# Minibinder variants against a bacterial DUF192 domain-containing protein

A tryptophan on a loop is the landmark of this site on a bacterial DUF192 domain-containing protein. The loops around it add two adjacent phenylalanines, a histidine, several serines and some basic residues. All structures here are computed, and every verdict on binding comes from a prediction of the interface, not a measurement.

Target sequence: MTVEVVNTRSAAMLSDRCKLATSIPARSVGLLNRSSLEEGEGLLIRPCSSVHSFFMRFPIDVLFLDKESRVLKMYTPLKQWRASSIVRGAKQTLELPAGTVARTGTQVGDVLHFHS

Starting binder, with three helices: NLDFDEYNRKVEELGKGYKPDSDELMDARYELLKDFLDENADEDDEDSQWLRSVYEEAKKKYEALKAARAAAQ

Predicted structure:
């Protein structure tokens, strides 16, 4: 099912239909079969501490979160054919349409709330 | 330490010299990834293991795309 994602500092909504990927198949597929990600969509991958975009068809915003959902590092956007390092402390990653972080003013250190 | 952010900057600069979605761009991106791997071949930390796994996924897909390209000629 989907959840809402809200920045607790700003009250801005990052996603109103974020999907959760926790099984090995769901985490492996990610967004690879997609041609785009619409405004309001999102994907939370848990557990996850590093990502790559080789063979992605579009750029995305990527947020690395600790287990309390605090933003540790971001790529805004992660363009295709790129990769992150392993982000220390990250326990999950949130993938959003490119430009979402800029639109919401989300910053490293912000805490996100996931509401189903 | 491996610097994926520097690698990503190199990928960005590389793309400026090519048509989007061209075979030449894909070939150049693959070679840049190979160079990054080769520069870090002697390391065995978690980031280096991650880089090797990224490379193996990229190589598998790249070789399939190259084979499809050749068959279409």
């Amino acid at each position: 099912m989907t959840v809402e994602v809200v920045n607790t500092r700003s009250a801005a909504m990052l996603s109103d239909r974020c999907k959760l990927a926790t099984s090995i198949p769901a985490r492996s597929v990610g967004l690879l079969n997609r041609s785009s990600l619409e405004e309001g969509e999102g994907l939370l991958i848990r557990p996850c501490s590093s990502v790559h975009s080789f063979f992605m068809r579009f750029p995305i915003d990527v947020l690395f979160l600790d287990k309390e959902s605090r933003v540790l590092k971001m790529y805004t956007p992660l363009k295709q054919w790129r990769a992150s390092s392993i982000v220390r402390g990250a326990k999950q990653t949130l993938e959003l349409p490119a430009g979402t972080v800029a639109r919401t003013g989300t910053q490293v250190g912000d805490v996100l709330h996931f509401h189903s | 330490n491996l610097d994926f952010d520097e690698y990503n900057r190199k990928v960005e600069e590389l793309g400026k010299g090519y048509k989007p979605d061209s075979d030449e761009l894909m070939d150049a991106r693959y070679e840049l990834l190979k160079d990054f791997l080769d520069e870090n071949a002697d390391e065995d930390d978690e980031d280096s293991q991650w880089l090797r796994s990224v490379y193996e996924e990229a190589k598998k897909k790249y070789e399939a795309l190259k084979a499809a390209r050749a068959a279409a000629q």

Each variant is compared with the parent, the best design up to that point. Swapped residues always belong to the binder.

1. The first variant has glutamine in place of Lys61, a helix 3 residue that lies against target Phe55. The swap is predicted to be strongly damaging. Glutamine still touches Phe55, so the contacts do not explain the loss, though lysine's length or charge may matter.

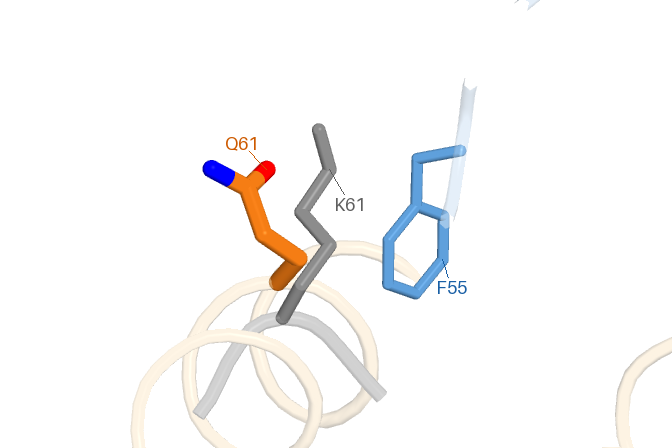
Glutamine in place of Lys61 beside target Phe55, with the old side chain gray, the new one orange and target residues blue. Here and below, any dashes link polar atoms that lie close in one sampled model; a bond that most other predictions lack is treated as absent in the text.

2. Tyrosine goes in place of both Phe4, which rests on target Ala83, Ser84 and Ser85 from helix 1, and Lys61, on target Phe55. Together they are predicted to be severely damaging. Both tyrosines keep those partners, but binder Asp47 loses its hydrogen bond to the backbone of target Ile86. Neither swap can be blamed alone.

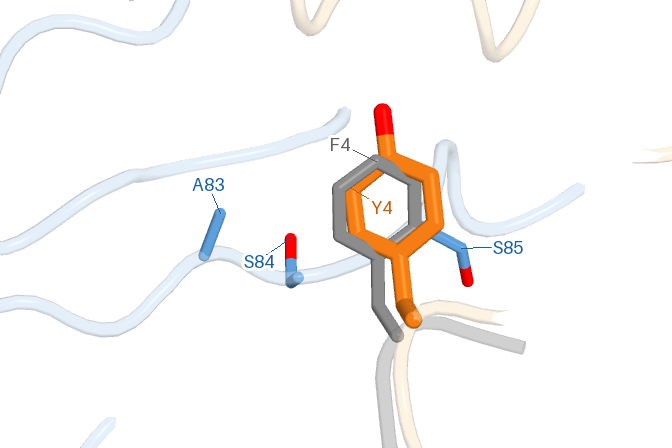
Tyrosine in place of Phe4, with target Ala83, Ser84 and Ser85.

3. Asparagine stands in place of Asp21, a loop residue with no lasting target contact, and of Asp47, which hydrogen-bonds from helix 3 to the backbone of target Ile86. This is predicted to be advantageous, and the variant becomes the parent. Asn47 keeps the bond and adds contact with target Ser85, while Asn21 remains free. Binder Phe4 gains a backbone hydrogen bond to Ser85. A neutral amide may suit this uncharged stretch better than a carboxylate, although the swaps are not tested apart.

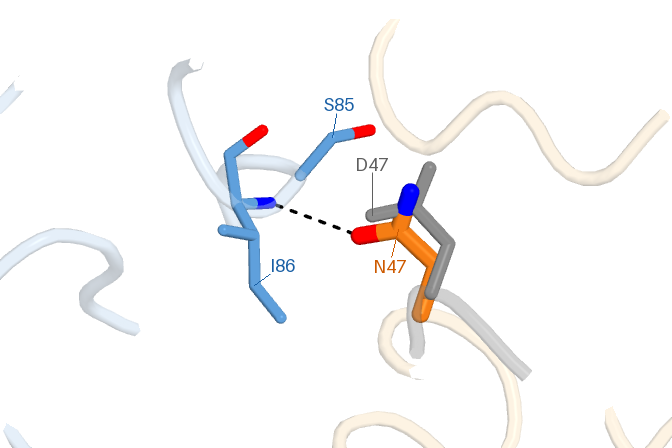
Asparagine in place of Asp47, with target Ser85 and Ile86.

4. This variant has asparagine in place of Phe4, which covers target Ala83 to Ser85, and leucine in place of Arg29, a helix 2 residue on target Trp81 and near target Arg82. The pair is predicted to be damaging. Leu29 stays on Trp81, while Asn4 bonds to the backbone of Ser84 but leaves Ala83. Losing nonpolar cover there may outweigh any relief of repulsion between the arginines.

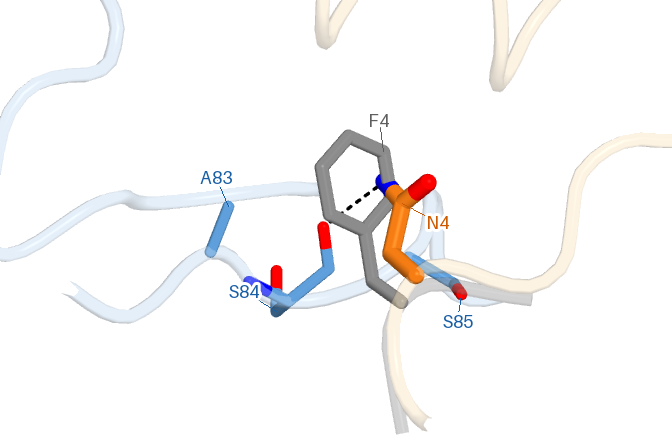
Asparagine in place of Phe4, alongside target Ala83 to Ser85.

5. Histidine goes in place of Asn47, the partner of target Ser85 and Ile86, and glycine in place of Glu57, which hydrogen-bonds to target His52. These helix 3 swaps are predicted to be strongly damaging. His47 touches both partners without the backbone bond, and Gly57 makes no stable contact. The missing hydrogen bonds could be responsible, as could glycine's tendency to loosen a helix.

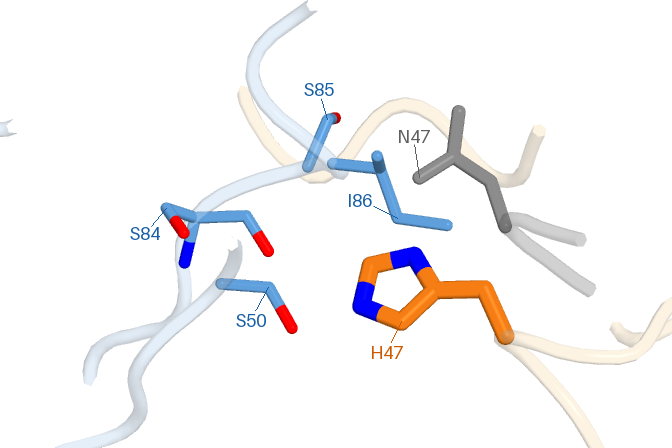
Histidine in place of Asn47, with target Ser50 and Ser84 to Ile86.

6. Lysine in place of Phe4, on target Ala83 to Ser85, comes with phenylalanine in place of Trp50. From helix 3, that tryptophan spans target Arg27, Ser50, Val51, His52 and Ile86 and bonds to the backbone of Ser84. The variant is predicted to be highly damaging. Lys4 holds only Ala83, and Phe50 only Ser50 and Val51. The smaller ring, which cannot donate a hydrogen bond, probably accounts for part of the loss.

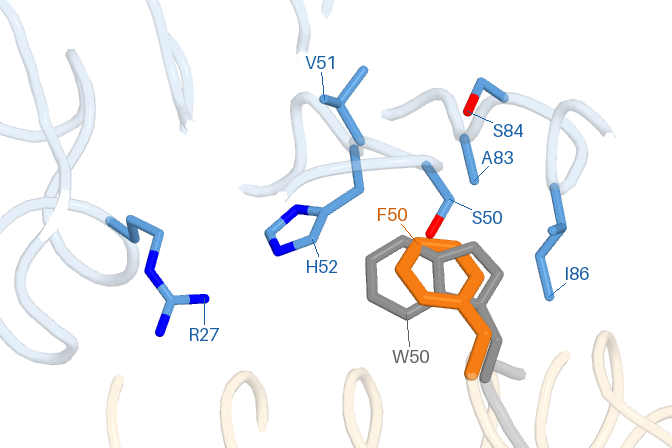
Phenylalanine in place of Trp50, among target Arg27, Ser50, Val51, His52, Ser84 and Ile86.

7. Here tryptophan is in place of Tyr30, which meets target Trp81 from helix 2, and aspartate in place of Val54, which meets target His52 and Phe54 from helix 3. The predicted effect is severely damaging. Trp30 stays on Trp81, but Asp54 loses Phe54, and binder Trp50 loses its backbone partner at target Ser84. A likely cause is the cost of burying a charge beside an aromatic ring.

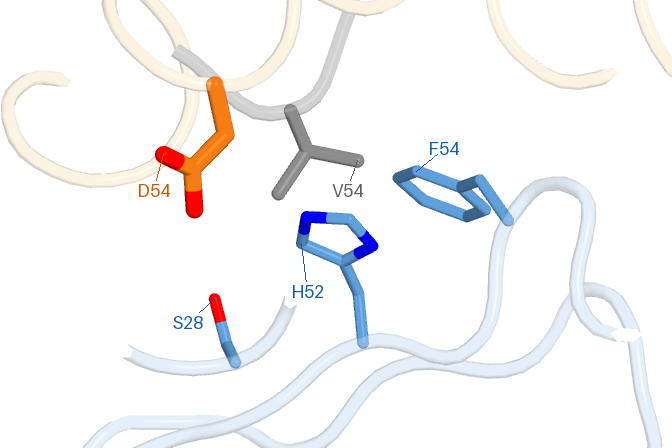
Aspartate in place of Val54, with target Ser28, His52 and Phe54.

8. Isoleucine in place of Val11, a helix 1 residue against target Arg82, is paired with glutamate in place of Lys61, on target Phe55. The combination is predicted to be damaging. Ile11 adds target Trp81 and Glu61 keeps Phe55, but binder Asp5 loses its links to target Lys73 and Tyr75. Given variant 1, removing Lys61 is a plausible contributor.

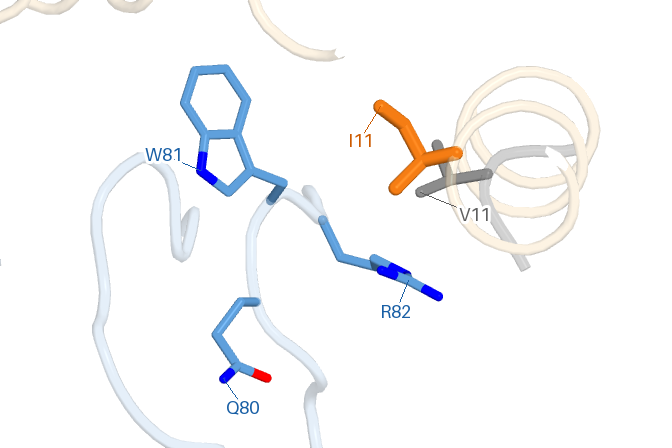
Isoleucine in place of Val11, with target Gln80, Trp81 and Arg82.

9. Methionine goes in place of Asp5, which forms a salt bridge with target Lys73 and a hydrogen bond with Tyr75 from helix 1. Lysine goes in place of Ala58, which only grazes target Phe54 and Phe55 from helix 3. The swaps are predicted to be damaging. Lys58 lies on Phe55 and bonds to target Asn33, but Met5 finds no regular partner, and binder Phe4 and Trp50 lose their hydrogen bonds. The new contacts apparently fail to repay these losses.

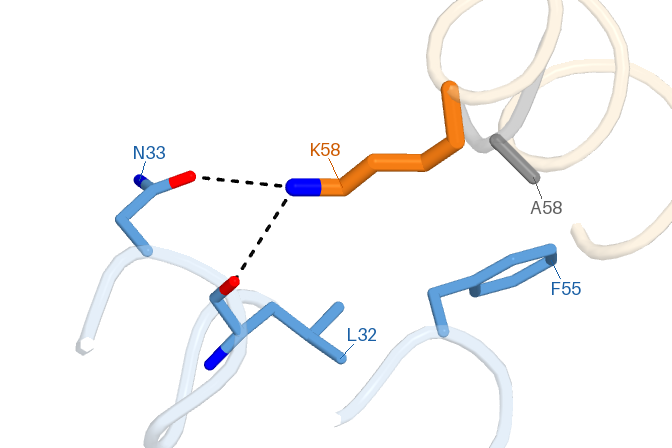
Lysine in place of Ala58 near target Leu32, Asn33 and Phe55, with the old binder overlaid on the new pose.

10. Isoleucine is in place of Phe4, on target Ala83 to Ser85, and asparagine in place of Arg29, on target Trp81 and close to Arg82. Predicted to be advantageous, both swaps pass into the new parent. Ile4 covers Ala83 and Ser84, and Asn29 keeps Trp81. Binder Tyr7 gains a bond to the Trp81 backbone and binder Glu46 a salt bridge with target Arg88, while binder Asp5 and Glu57 lose their polar links. Removing a positive charge near Arg82 while keeping position 4 nonpolar may explain the contrast with variant 4.

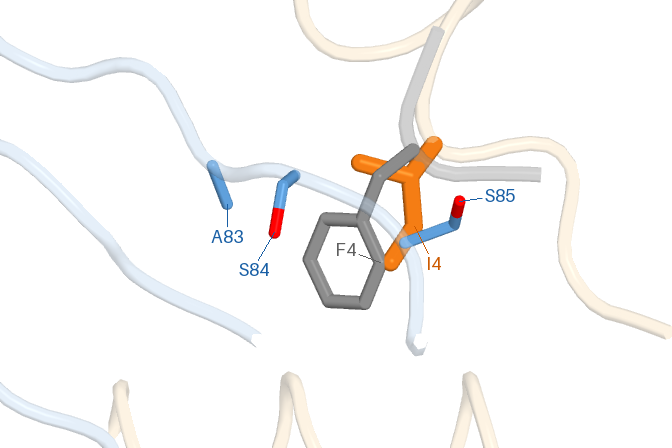
Isoleucine in place of Phe4, facing target Ala83 to Ser85.

11. The only swap is leucine in place of Ile4, which sits on target Ala83 and Ser84. It is predicted to be tolerated, with no clear gain, so the parent stays. Leucine reaches target Ser85 as well. Either aliphatic shape seems to serve here.

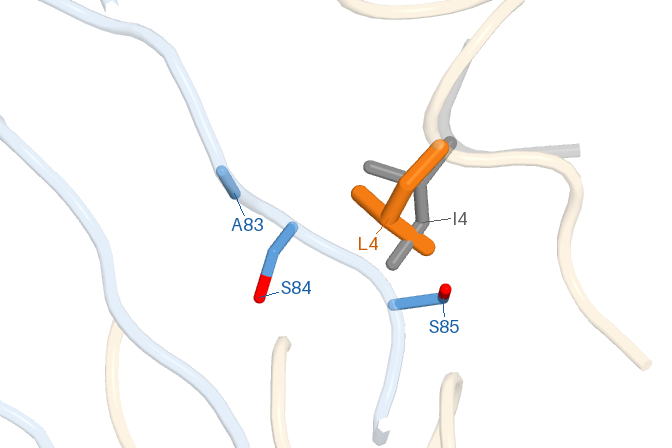
Leucine in place of Ile4, with target Ala83 to Ser85.

12. Tryptophan goes in place of Tyr7, which touches target Phe54 and bonds to the Trp81 backbone from helix 1. Histidine goes in place of Trp50, which contacts target Ser50 to His52, Ser84 and Ile86. The result is predicted to be damaging. Trp7 preserves both interactions. His50 keeps the Ser84 bond and reaches target Arg27 but gives up Val51 and His52, suggesting that ring size matters as well as hydrogen bonding.

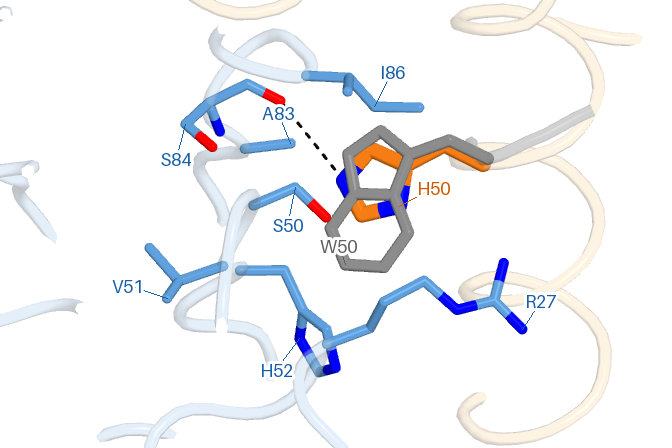
Histidine in place of Trp50, among target Arg27, Ser50, Val51, His52, Ser84 and Ile86.

13. Arginine in place of Ile4 changes the cover over target Ala83 and Ser84. This single swap is predicted to be strongly damaging. Arg4 bonds to target Ser50 and the Ser84 backbone and touches Ile86, but leaves Ala83. The salt bridge from binder Glu46 to target Arg88 also goes. New hydrogen bonds seem a poor trade for nonpolar packing here.

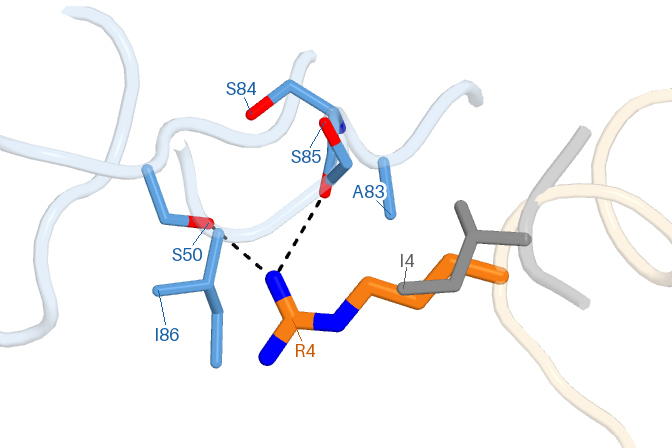
Arginine in place of Ile4, with target Ser50 and Ala83 to Ile86.

14. The variant carries histidine in place of Tyr7, the partner of target Phe54 and Trp81, and glutamine in place of Asn47, the partner of target Ser85 and Ile86. The pair is predicted to be tolerated, leaving the parent unchanged. His7 merely brushes Trp81, whereas Gln47 bonds to the target backbone at both Ser84 and Ile86. A gain may offset a loss, or the Tyr7 contacts may count for little.

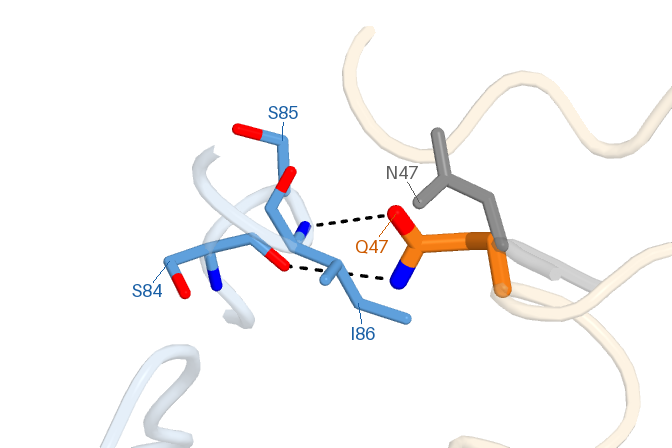
Glutamine in place of Asn47, with target Ser84, Ser85 and Ile86.

15. Tryptophan is tried in place of Met26, a helix 2 residue touching target Phe55 and Trp81. It is predicted to be damaging. The ring keeps both and adds target Arg57, but binder Asn47 loses target Ser85 and Ile86, and binder Leu65 leaves Phe55. The added bulk may shift the binder off its other contacts.

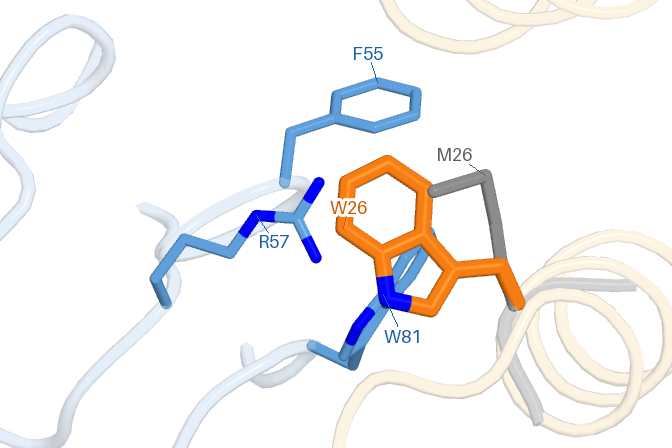
Tryptophan in place of Met26, with target Phe55, Arg57 and Trp81.

16. Methionine goes in place of both Asn29, on target Trp81, and Leu51, a helix 3 residue just within reach of target Phe54 and Ala83. The swaps are predicted to be tolerated but are not carried forward. Met29 keeps Trp81 and Met51 settles on Ala83, while binder Ile4, Tyr7 and Tyr30 each lose a contact. Packing appears to be redistributed without net benefit.

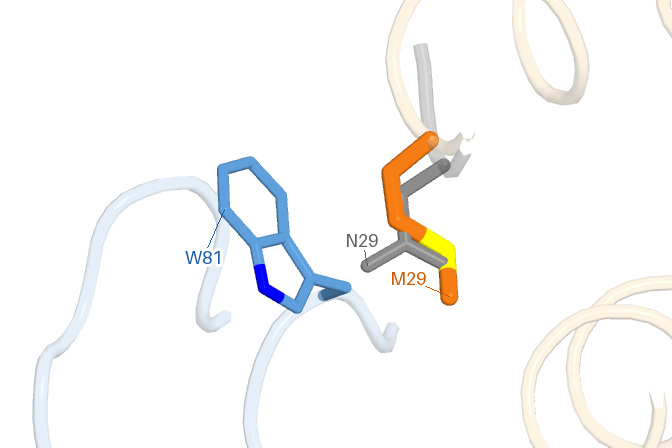
Methionine in place of Asn29, beside target Trp81.

17. Threonine in place of Tyr7, which engages target Phe54 and Trp81, accompanies valine in place of Lys61, on target Phe55. In the prediction, this is damaging. Val61 still meets Phe55, but Thr7 falls short of the target, and binder Val11 and Tyr30 lose Trp81. Since variant 14 copes without Tyr7, the missing lysine may bear part of the cost.

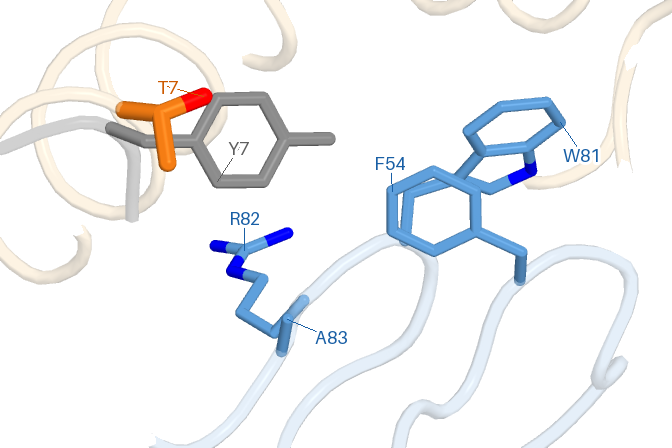
Threonine in place of Tyr7, with target Phe54 and Trp81 to Ala83.

18. Alanine goes in place of Val54, which lies against target His52 and Phe54. The swap is predicted to be advantageous and is kept. Alanine touches the same residues, so the contacts offer no explanation. It favors helices more than valine does and may allow a closer fit, without the charge that aspartate brings.

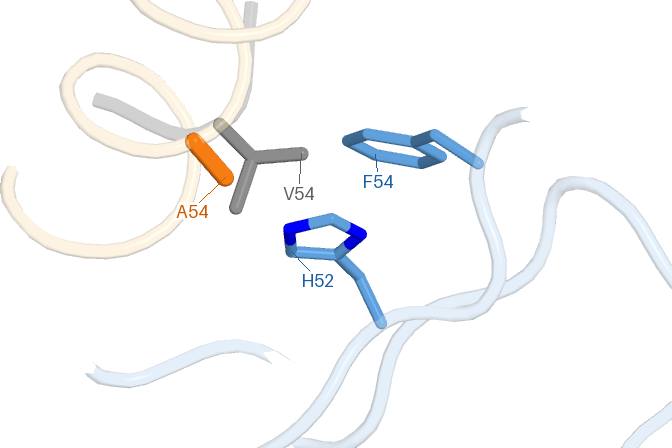
Alanine in place of Val54, with target His52 and Phe54.

The best design is variant 18, which is predicted to bind far better than the start. It carries Ile4, Asn21, Asn29, Asn47 and Ala54. In its modelled complex, binder Asn21 also hydrogen-bonds to the backbone of target Arg57.

Final sequence: NLDIDEYNRKVEELGKGYKPNSDELMDANYELLKDFLDENADEDDENSQWLRSAYEEAKKKYEALKAARAAAQ

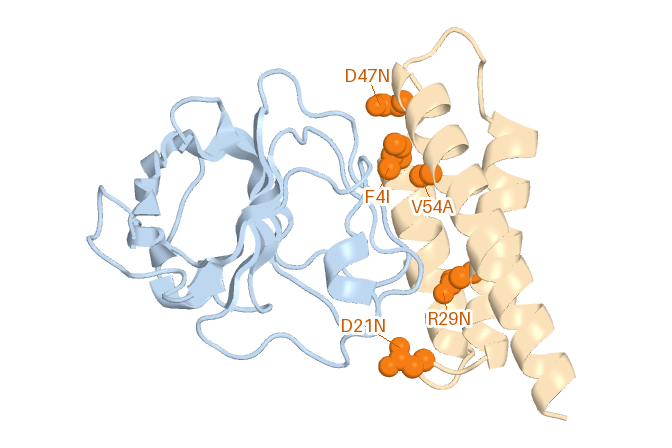
The final complex, with the target pale blue, the binder pale orange and side chains that differ from the start as orange spheres.

Along the target loop from Ala83 to Ile86, the predictions favor nonpolar cover combined with neutral hydrogen bonds to the backbone. That means isoleucine or leucine at binder position 4, an amide at 47, and tryptophan at 50, which also reaches target Val51 and His52. Against target His52 and Phe54 they favor a small nonpolar residue at binder position 54. On target Phe55 they favor keeping binder Lys61, since every variant without it fares worse. Binder positions 7, 11, 29 and 30 surround target Trp81, and a neutral residue at 29 appears to suit the nearby target Arg82. Binder Asn8 and Glu12 add polar links to this region but are untested.

The predictions disfavor arginine at binder position 4 and tryptophan at 26. On the weaker evidence of paired swaps, they also disfavor other polar residues at 4, smaller rings at 50, aspartate at 54 and glycine at 57.